Stepwise mutation of a minibinder against an Fe-S cluster protein

The target, an Fe-S cluster protein from Candidatus Magasanikbacteria (possibly one domain of it): MNMYQEELLDHYWHPKNRGNTHDASFSATEHNPLCGDTLTITARVEHDILADIKFNGNGCAISQAAADLLTESLAGKTIQNAGMFSPDAMRTLLNVPISGAREKCALLALTAFQKGLNDYAHN

The starting design, a 67-residue minibinder: NPPADDDRARRRAMFRRLRARLERRGEPPARAAIELARDGSLSREEREMIRAYAEIMGDDEVLRAVQ

Co-folded model of the target and the binder:
Amino acid sequence: MNMYQEELLDHYWHPKNRGNTHDASFSATEHNPLCGDTLTITARVEHDILADIKFNGNGCAISQAAADLLTESLAGKTIQNAGMFSPDAMRTLLNVPISGAREKCALLALTAFQKGLNDYAHN
Amino acid sequence: NPPADDDRARRRAMFRRLRARLERRGEPPARAAIELARDGSLSREEREMIRAYAEIMGDDEVLRAVQ
Repeated sequence: MNMYQEELLDHYWHPKNRGNTHDASFSATEHNPLCGDTLTITARVEHDILADIKFNGNGCAISQAAADLLTESLAGKTIQNAGMFSPDAMRTLLNVPISGAREKCALLALTAFQKGLNDYAHN
Repeated sequence: NPPADDDRARRRAMFRRLRARLERRGEPPARAAIELARDGSLSREEREMIRAYAEIMGDDEVLRAVQ
């Protein structure tokens, strides 16, 4: 029995952070045309801390599970530390084989978050 | 509708039973999943669980079988 497979499926079936952030400081949406996934990140920043972060959208199990796991990892971090979260960190956190076209699905939430944070930081 | 914690426990238990069923067939679990999907031996919920698993692992053959 692989505990990472069960844990990751749990993030897909029972996400903690699906929804929309109340009074969001930023919002960003990314689309993956290869798999048809669409994912929106909303987040509220208070005193440079990610006070809340949520995701919503439609997609396959890997993109949805990755979004829940990512938002769980980012909540409560400073925007500086959260902004340093890398694709390699996401691959490590997922701990399942990711290659080829599926990589874009697995990183969709991170891409949306980084886009939203960049826009927020330049306002 | 049941509380979210009760539903989570139920899905975890069902998933574990399904994995045990696949692992005990004396063949690779992916092959077992394909055979059960093709012969109609999977419930709707079991099919959804295997689909999510195949999407997470990137197993296109299993995914086609449970589509």

The site centers on a target helix bearing acidic E6 and D10, aliphatic L8 and L9, and aromatic Y12 and W13. Binder helix 1 meets it with F15 and several arginines. Binder helix 3 covers its nonpolar residues and extends to target C60, A61 and R102. Structures and outcomes are computed rather than measured, with binding changes reflecting how a model rates each predicted interface. All mutations are in the binder, and each step modifies the current lead, the best design so far.

Step 1 is R8→S/I50→L. Binder R8, in helix 1, rests against target D10 and H14, while I50, in helix 3, has no stable contact. The pair is predicted to be affinity-neutral, so the starting design stays. S8 hydrogen-bonds to target D10 and, through its backbone, to H14, and L50 reaches target M1. The long arginine appears dispensable here.

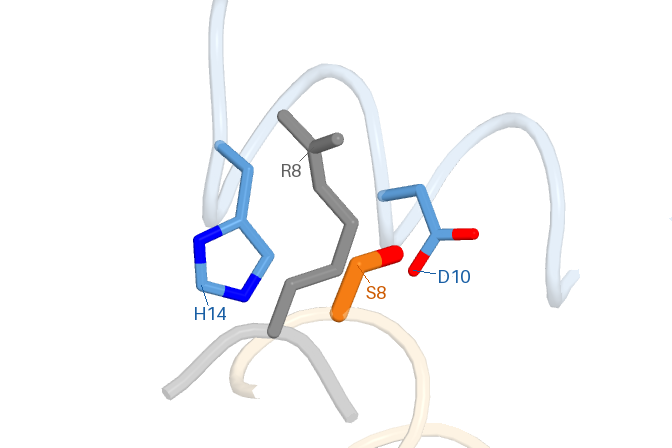
R8→S beside target D10 and H14, with the old side chain gray, the new one orange and target residues blue. Throughout, dashed lines are the polar contacts of just the one model drawn; some don't hold up in repeat predictions, and the text doesn't count them.

Step 2 is R8→S/R12→M, both in helix 1. R8 touches target D10 and H14, and R12 forms a salt bridge with target D10. In this variant the modelled interaction is strengthened, and it becomes the current lead. M12 lies against target E6, L9, D10 and W13, and S8 stays on target H14. Binder R19 gains a salt bridge to target E6, while D7 leaves target H14 and F15 leaves target E6. Flexible, nonpolar methionine probably covers this patch better than arginine, although it is not tested alone.

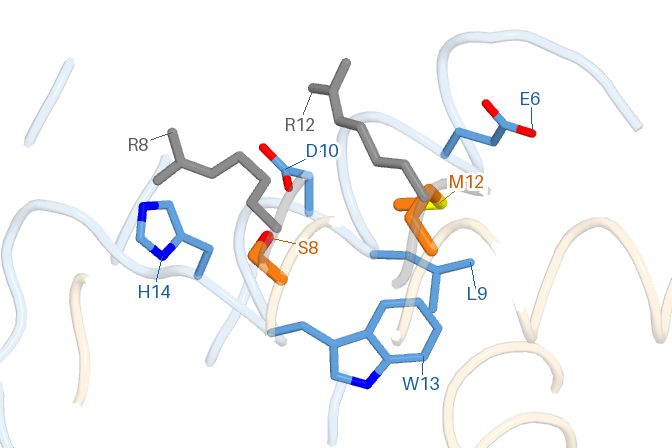
R8→S/R12→M with target E6, L9, D10, W13 and H14.

Step 3, P3→S/M12→R, changes a helix 1 proline outside the interface and the methionine covering target L9 and W13. Once both mutations are present, affinity is expected to be much lower. R12 regains the salt bridge to target D10, and S3 makes no steady contact. An ion pair, which competes with water, seems a poor exchange for nonpolar packing.

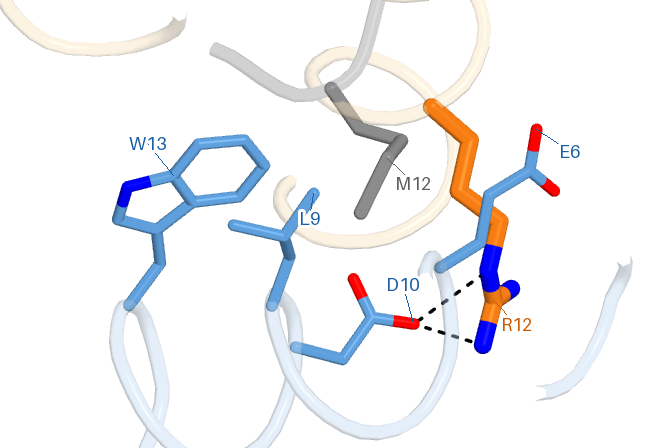
M12→R with target E6, L9, D10 and W13.

Step 4, M12→R/R19→M, replaces the same methionine along with the helix 1 arginine that touches target M1 and pairs with target E6. Applied to the current lead, it disfavors predicted binding. R12 only grazes target E7 and D10, and M19 keeps target M1 but cannot form the salt bridge. New hydrogen bonds, from D7 to target H14 and from S8 to target D10, apparently do not compensate.

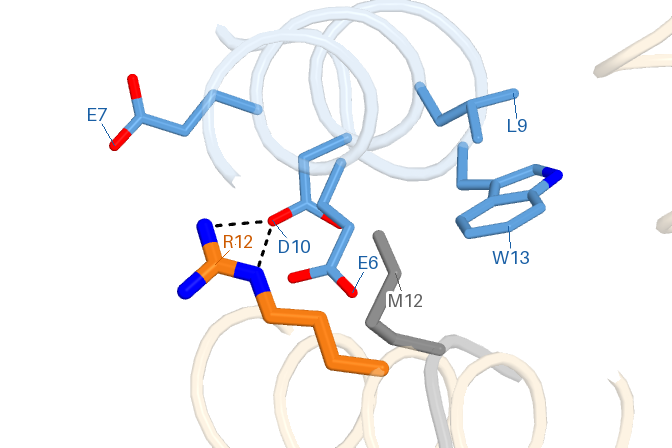
M12→R with target E6, E7, L9, D10 and W13.

Step 5 is P2→R/A52→R. P2 has no regular partner, and A52, in helix 3, sits against target Y12. The prediction is strongly affinity-reducing. The model cannot place the binder reliably, so new contacts are unknown, but arginine may be too long and polar for the space beside the ring.

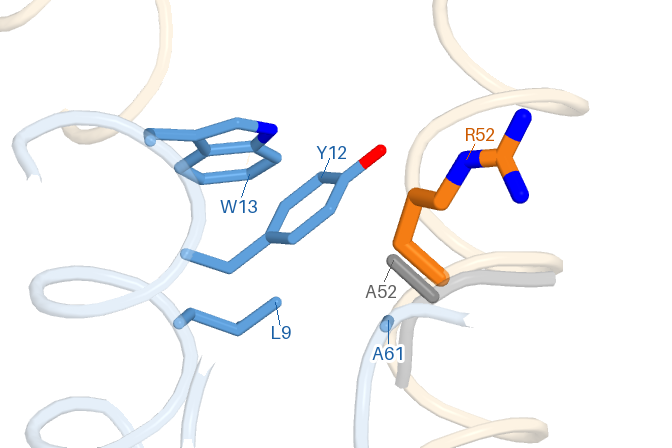
A52→R with target L9, Y12, W13 and A61.

Step 6 makes Y53→F/I56→F in helix 3. Y53 touches target M1, while I56 nestles among target L8, L9 and A61, its backbone hydrogen-bonded to target R102. The computed interaction is greatly weakened, and no dependable pose emerges. A rigid ring at 56 might crowd its neighbors, though the lost hydroxyl at 53 could also matter.

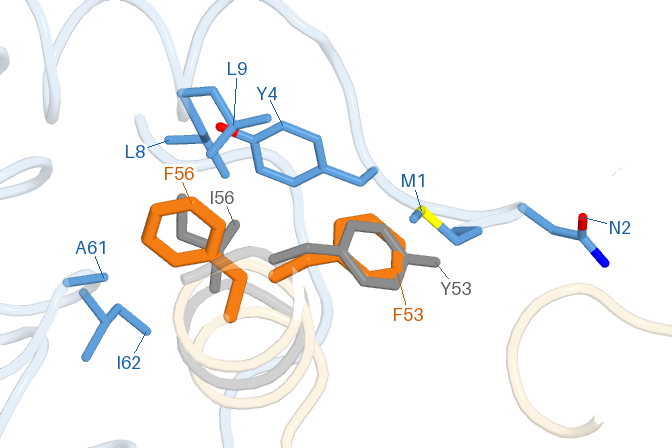
Y53→F/I56→F with target residues including M1, L8, L9 and A61.

Step 7 is M49→F/E55→D, also in helix 3. M49 leans on target W13. E55 touches target C60 and A61, hydrogen-bonding to the backbone of the latter and, through its own backbone, to target R102. With these mutations, expected affinity is far lower. The binding geometry is uncertain; aspartate may fall short of the target backbone, or phenylalanine may fit poorly against the tryptophan.

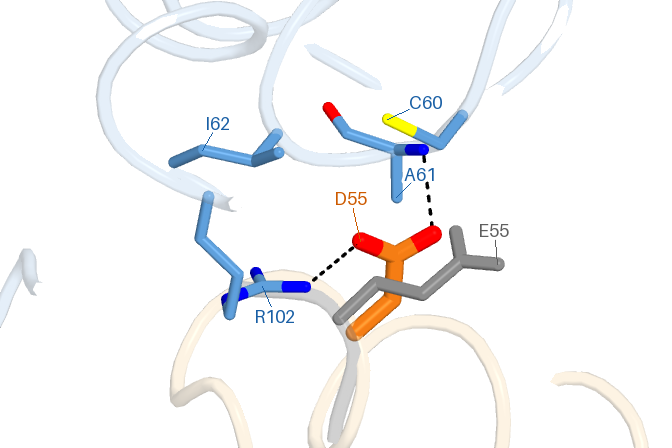
E55→D with target C60, A61, I62 and R102.

Step 8, P2→S/E55→Y, alters a noncontacting proline and the glutamate bonded to target A61. This strongly disfavors modelled binding and leaves the pose unresolved. As in step 7, the result is compatible with a need for glutamate's reach and shape, but neither step isolates position 55.

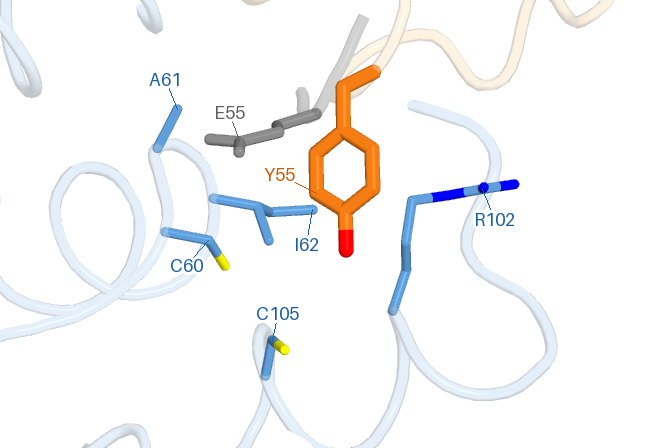
E55→Y with target C60, A61, I62, R102 and C105.

Step 9 is F15→I/M49→F. F15, in helix 1, contacts target L9 and W13, and M49 meets that tryptophan from helix 3. The pair is computed to be sharply affinity-reducing, with no trustworthy placement. Both replacements are hydrophobic, which suggests that shape matters here as well as nonpolar character.

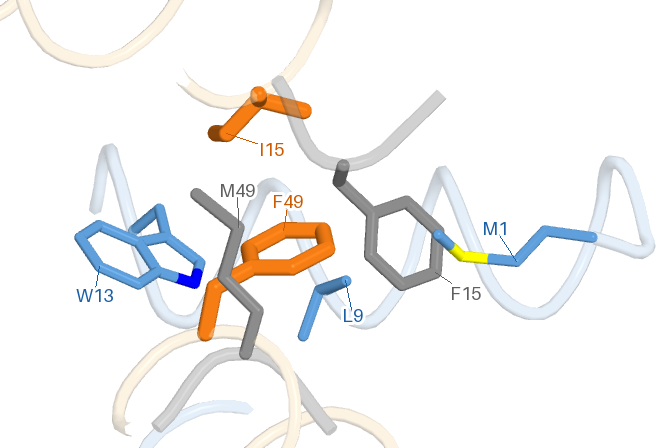
F15→I/M49→F with target M1, L9 and W13.

Step 10, M12→R/A54→E, puts charges in place of the methionine on the target helix and a helix 3 alanine with no target partner. The predicted interaction is much weaker in this variant, and its pose is unclear. Loss of methionine packing is a plausible cause, to which E54 may add.

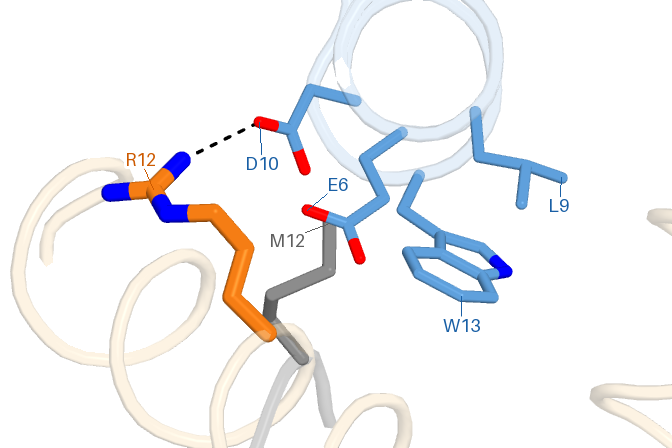
M12→R near target E6, L9, D10 and W13.

Step 11 is F15→M/R24→A in helix 1. F15 lies on target L9 and W13, whereas R24 is outside the interface. With both in the sequence, affinity is predicted to fall steeply. M15 touches target M1 and W13 but not L9, and A24 remains uninvolved. S8 gains a hydrogen bond to target D10, while R19 loses its salt bridge. The phenyl ring may seat helix 1 better than a flexible chain does.

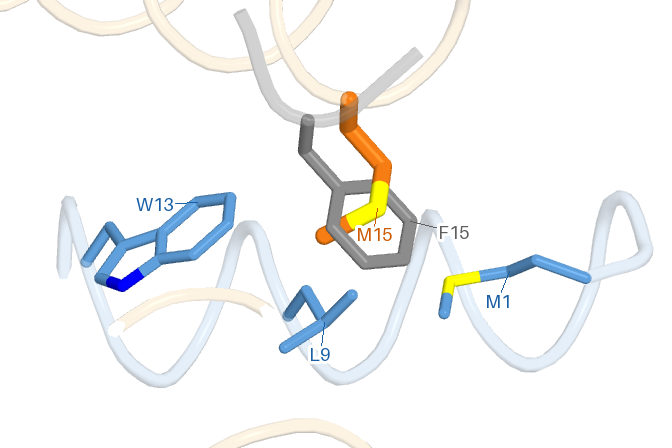
F15→M with target M1, L9 and W13.

Step 12, M12→R/R25→L, exchanges the methionine spanning target E6, L9, D10 and W13 and a noncontacting helix 1 arginine. Applied to the current lead, it heavily disfavors computed binding. R12 makes only the salt bridge to target D10, and L25 finds no partner, again pointing to lost packing at 12.

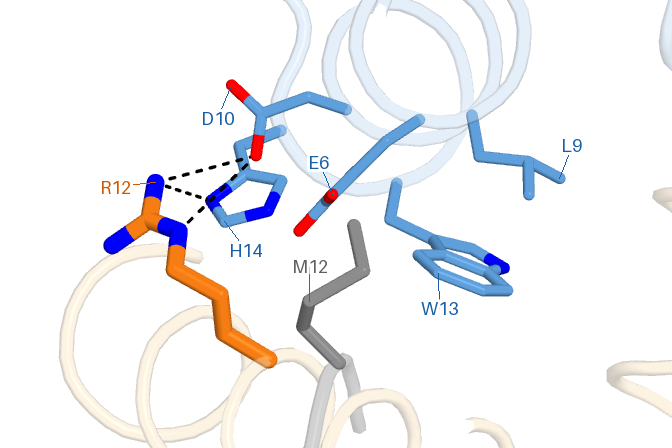
M12→R with target E6, L9, D10, W13 and H14.

Step 13 is D7→E/A52→V. D7, in helix 1, has no lasting contact in the current lead, and A52 adjoins target Y12. The prediction is affinity-enhancing, and both mutations are carried forward alongside S8 and M12. V52 still touches target Y12, and E7 stays free. Elsewhere, F15 and L22 gain target M3, and E23 hydrogen-bonds to target Y4. Valine may fill the space by target Y12 more fully and adjust the binder's seating, but its effect cannot be separated from that of E7.

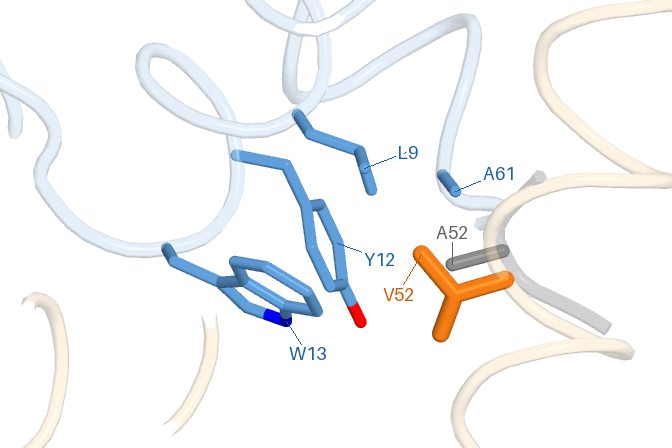
A52→V with target L9, Y12, W13 and A61.

Step 14 is I56→K/D59→M. I56 contacts target L8, L9 and A61, and D59, in the loop after helix 3, touches target M1. The modelled interaction is severely weakened, with no reliable pose. Burying lysine's charge among nonpolar residues is a likely cost, although M59 may contribute.

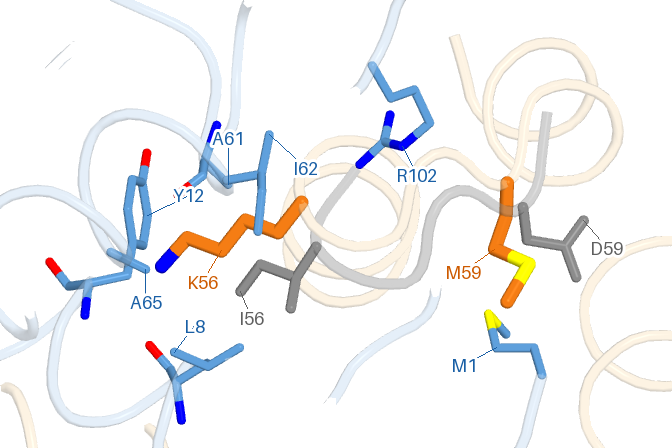
I56→K/D59→M laid onto the earlier design's pose, with target residues including M1, L8 and A61.

Step 15 is R19→L/Y53→L. R19 now touches target M3 and Y4, bonds to the M3 backbone and pairs with target E6. Y53 lies against target M1, N2, M3, Q5 and L9, hydrogen-bonding to the target backbone at N2, Y4 and Q5. Once both are leucine, expected affinity is much lower. L19 reaches only target M1, and L53 target M1 and L9. M12 and F15 also lose contacts, although I56 gains target I62 and M57 gains target V96. The likely problem is that leucine side chains cannot replace the polar bonds.

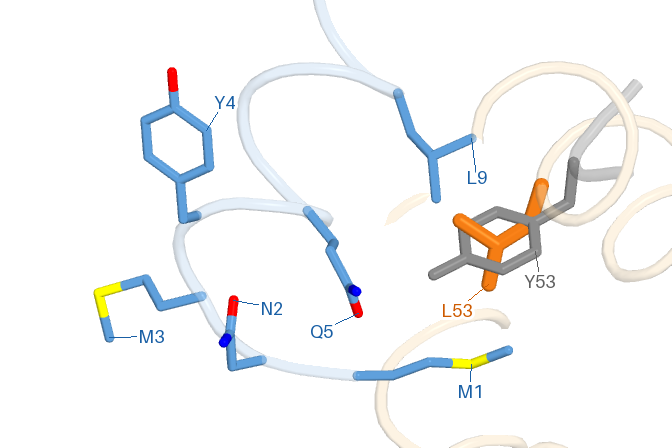
Y53→L with target M1, N2, M3, Y4, Q5 and L9.

Step 16, M12→R/Y53→D, changes the methionine now on target E6, D10 and W13 and the tyrosine along the target's N-terminus. The combination strongly disfavors predicted binding. R12 pairs with target D10, while D53 keeps only target M1 and M3. F15 shifts from target W13 to E6, R19 loses its backbone bond, and E48 and V52 pick up target W13. Reduced packing at both mutated positions and the missing hydrogen bonds probably outweigh these gains.

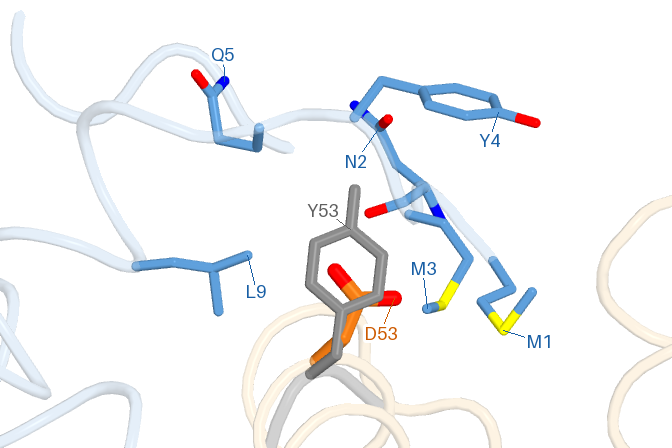
Y53→D with target M1, N2, M3, Y4, Q5 and L9.

Step 17 is F15→L/E23→L in helix 1. F15 contacts target M3, L9 and W13, and E23 hydrogen-bonds to target Y4. The pair is modelled as strongly affinity-reducing, and the binder's position is uncertain. Leucine may cover too little surface at 15, and it cannot supply the hydrogen bond at 23.

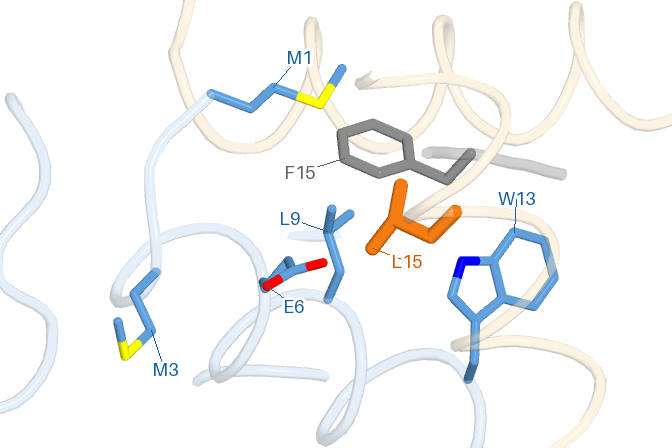
F15→L with target M1, M3, E6, L9 and W13.

Step 18, M49→H/V52→Y, places rings at the positions facing target W13 and Y12, respectively. In this variant the predicted interaction is far weaker. Without a credible pose the cause is open, but tyrosine may overfill position 52, and histidine is more polar and less adaptable than methionine.

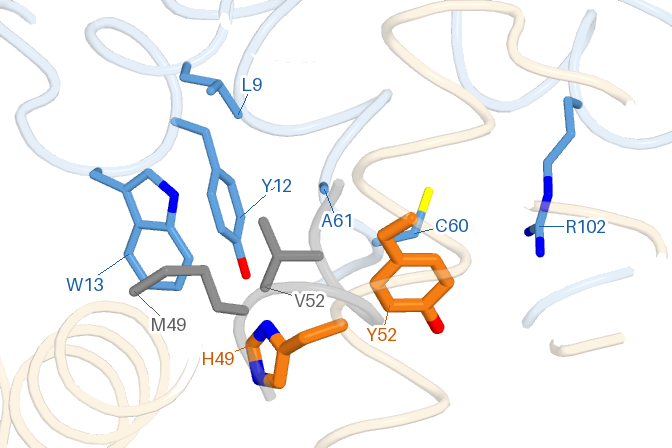
M49→H/V52→Y with target residues including L9, Y12 and W13.

Step 19 is S8→L/R19→A. S8 touches target H14, and R19 engages target M3, Y4 and E6. With these mutations in place, computed affinity is much lower. L8 contacts target D10 and H14, but A19 has no steady partner. L22 and P29 lose target M3, and E23 loses its bond to target Y4, suggesting that R19 helps hold the target's N-terminal segment against the binder.

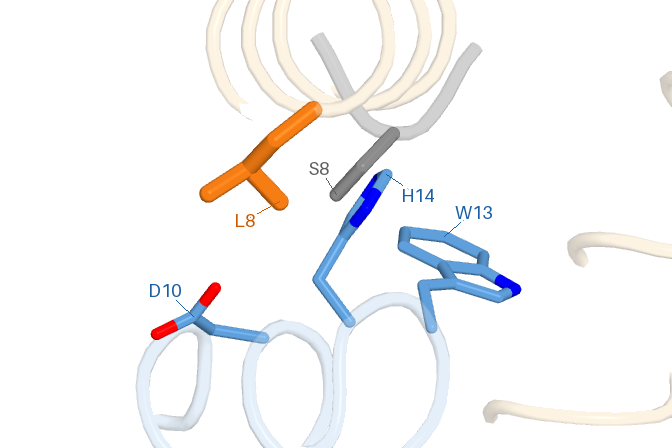
S8→L with target D10, W13 and H14.

The best design is that of step 13, which carries D7→E/R8→S/R12→M/A52→V. Its modelled interface is confident, and it is predicted to bind far better than the start.

Its sequence: NPPADDESARRMAMFRRLRARLERRGEPPARAAIELARDGSLSREEREMIRVYAEIMGDDEVLRAVQ

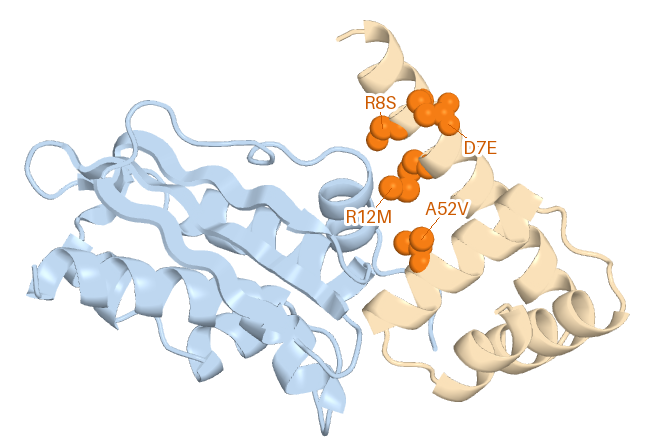
The final complex, with the target pale blue, the binder pale orange and side chains that differ from the start as orange spheres.

The predictions favor closely fitted nonpolar side chains over target L8, L9, Y12 and W13. On the binder these are methionine at 12, phenylalanine at 15, methionine at 49, compact valine at 52 and isoleucine at 56. Around this core they favor polar groups with sufficient reach: R19 for target E6 and the M3 backbone, Y53 for the target's N-terminal backbone, E23 for target Y4, and E55 for the backbone of target A61. A small serine suffices at 8.

The predictions disfavor designs with arginine at 12, even when it forms a salt bridge, as well as those with large side chains at 52, a ring or charge at 56, rings at 49, or nonaromatic residues at 15. Designs that replace R19, Y53 or E55 also fare poorly. Because the mutations come in pairs, these preferences are inferences, and the best supported is methionine over arginine at 12.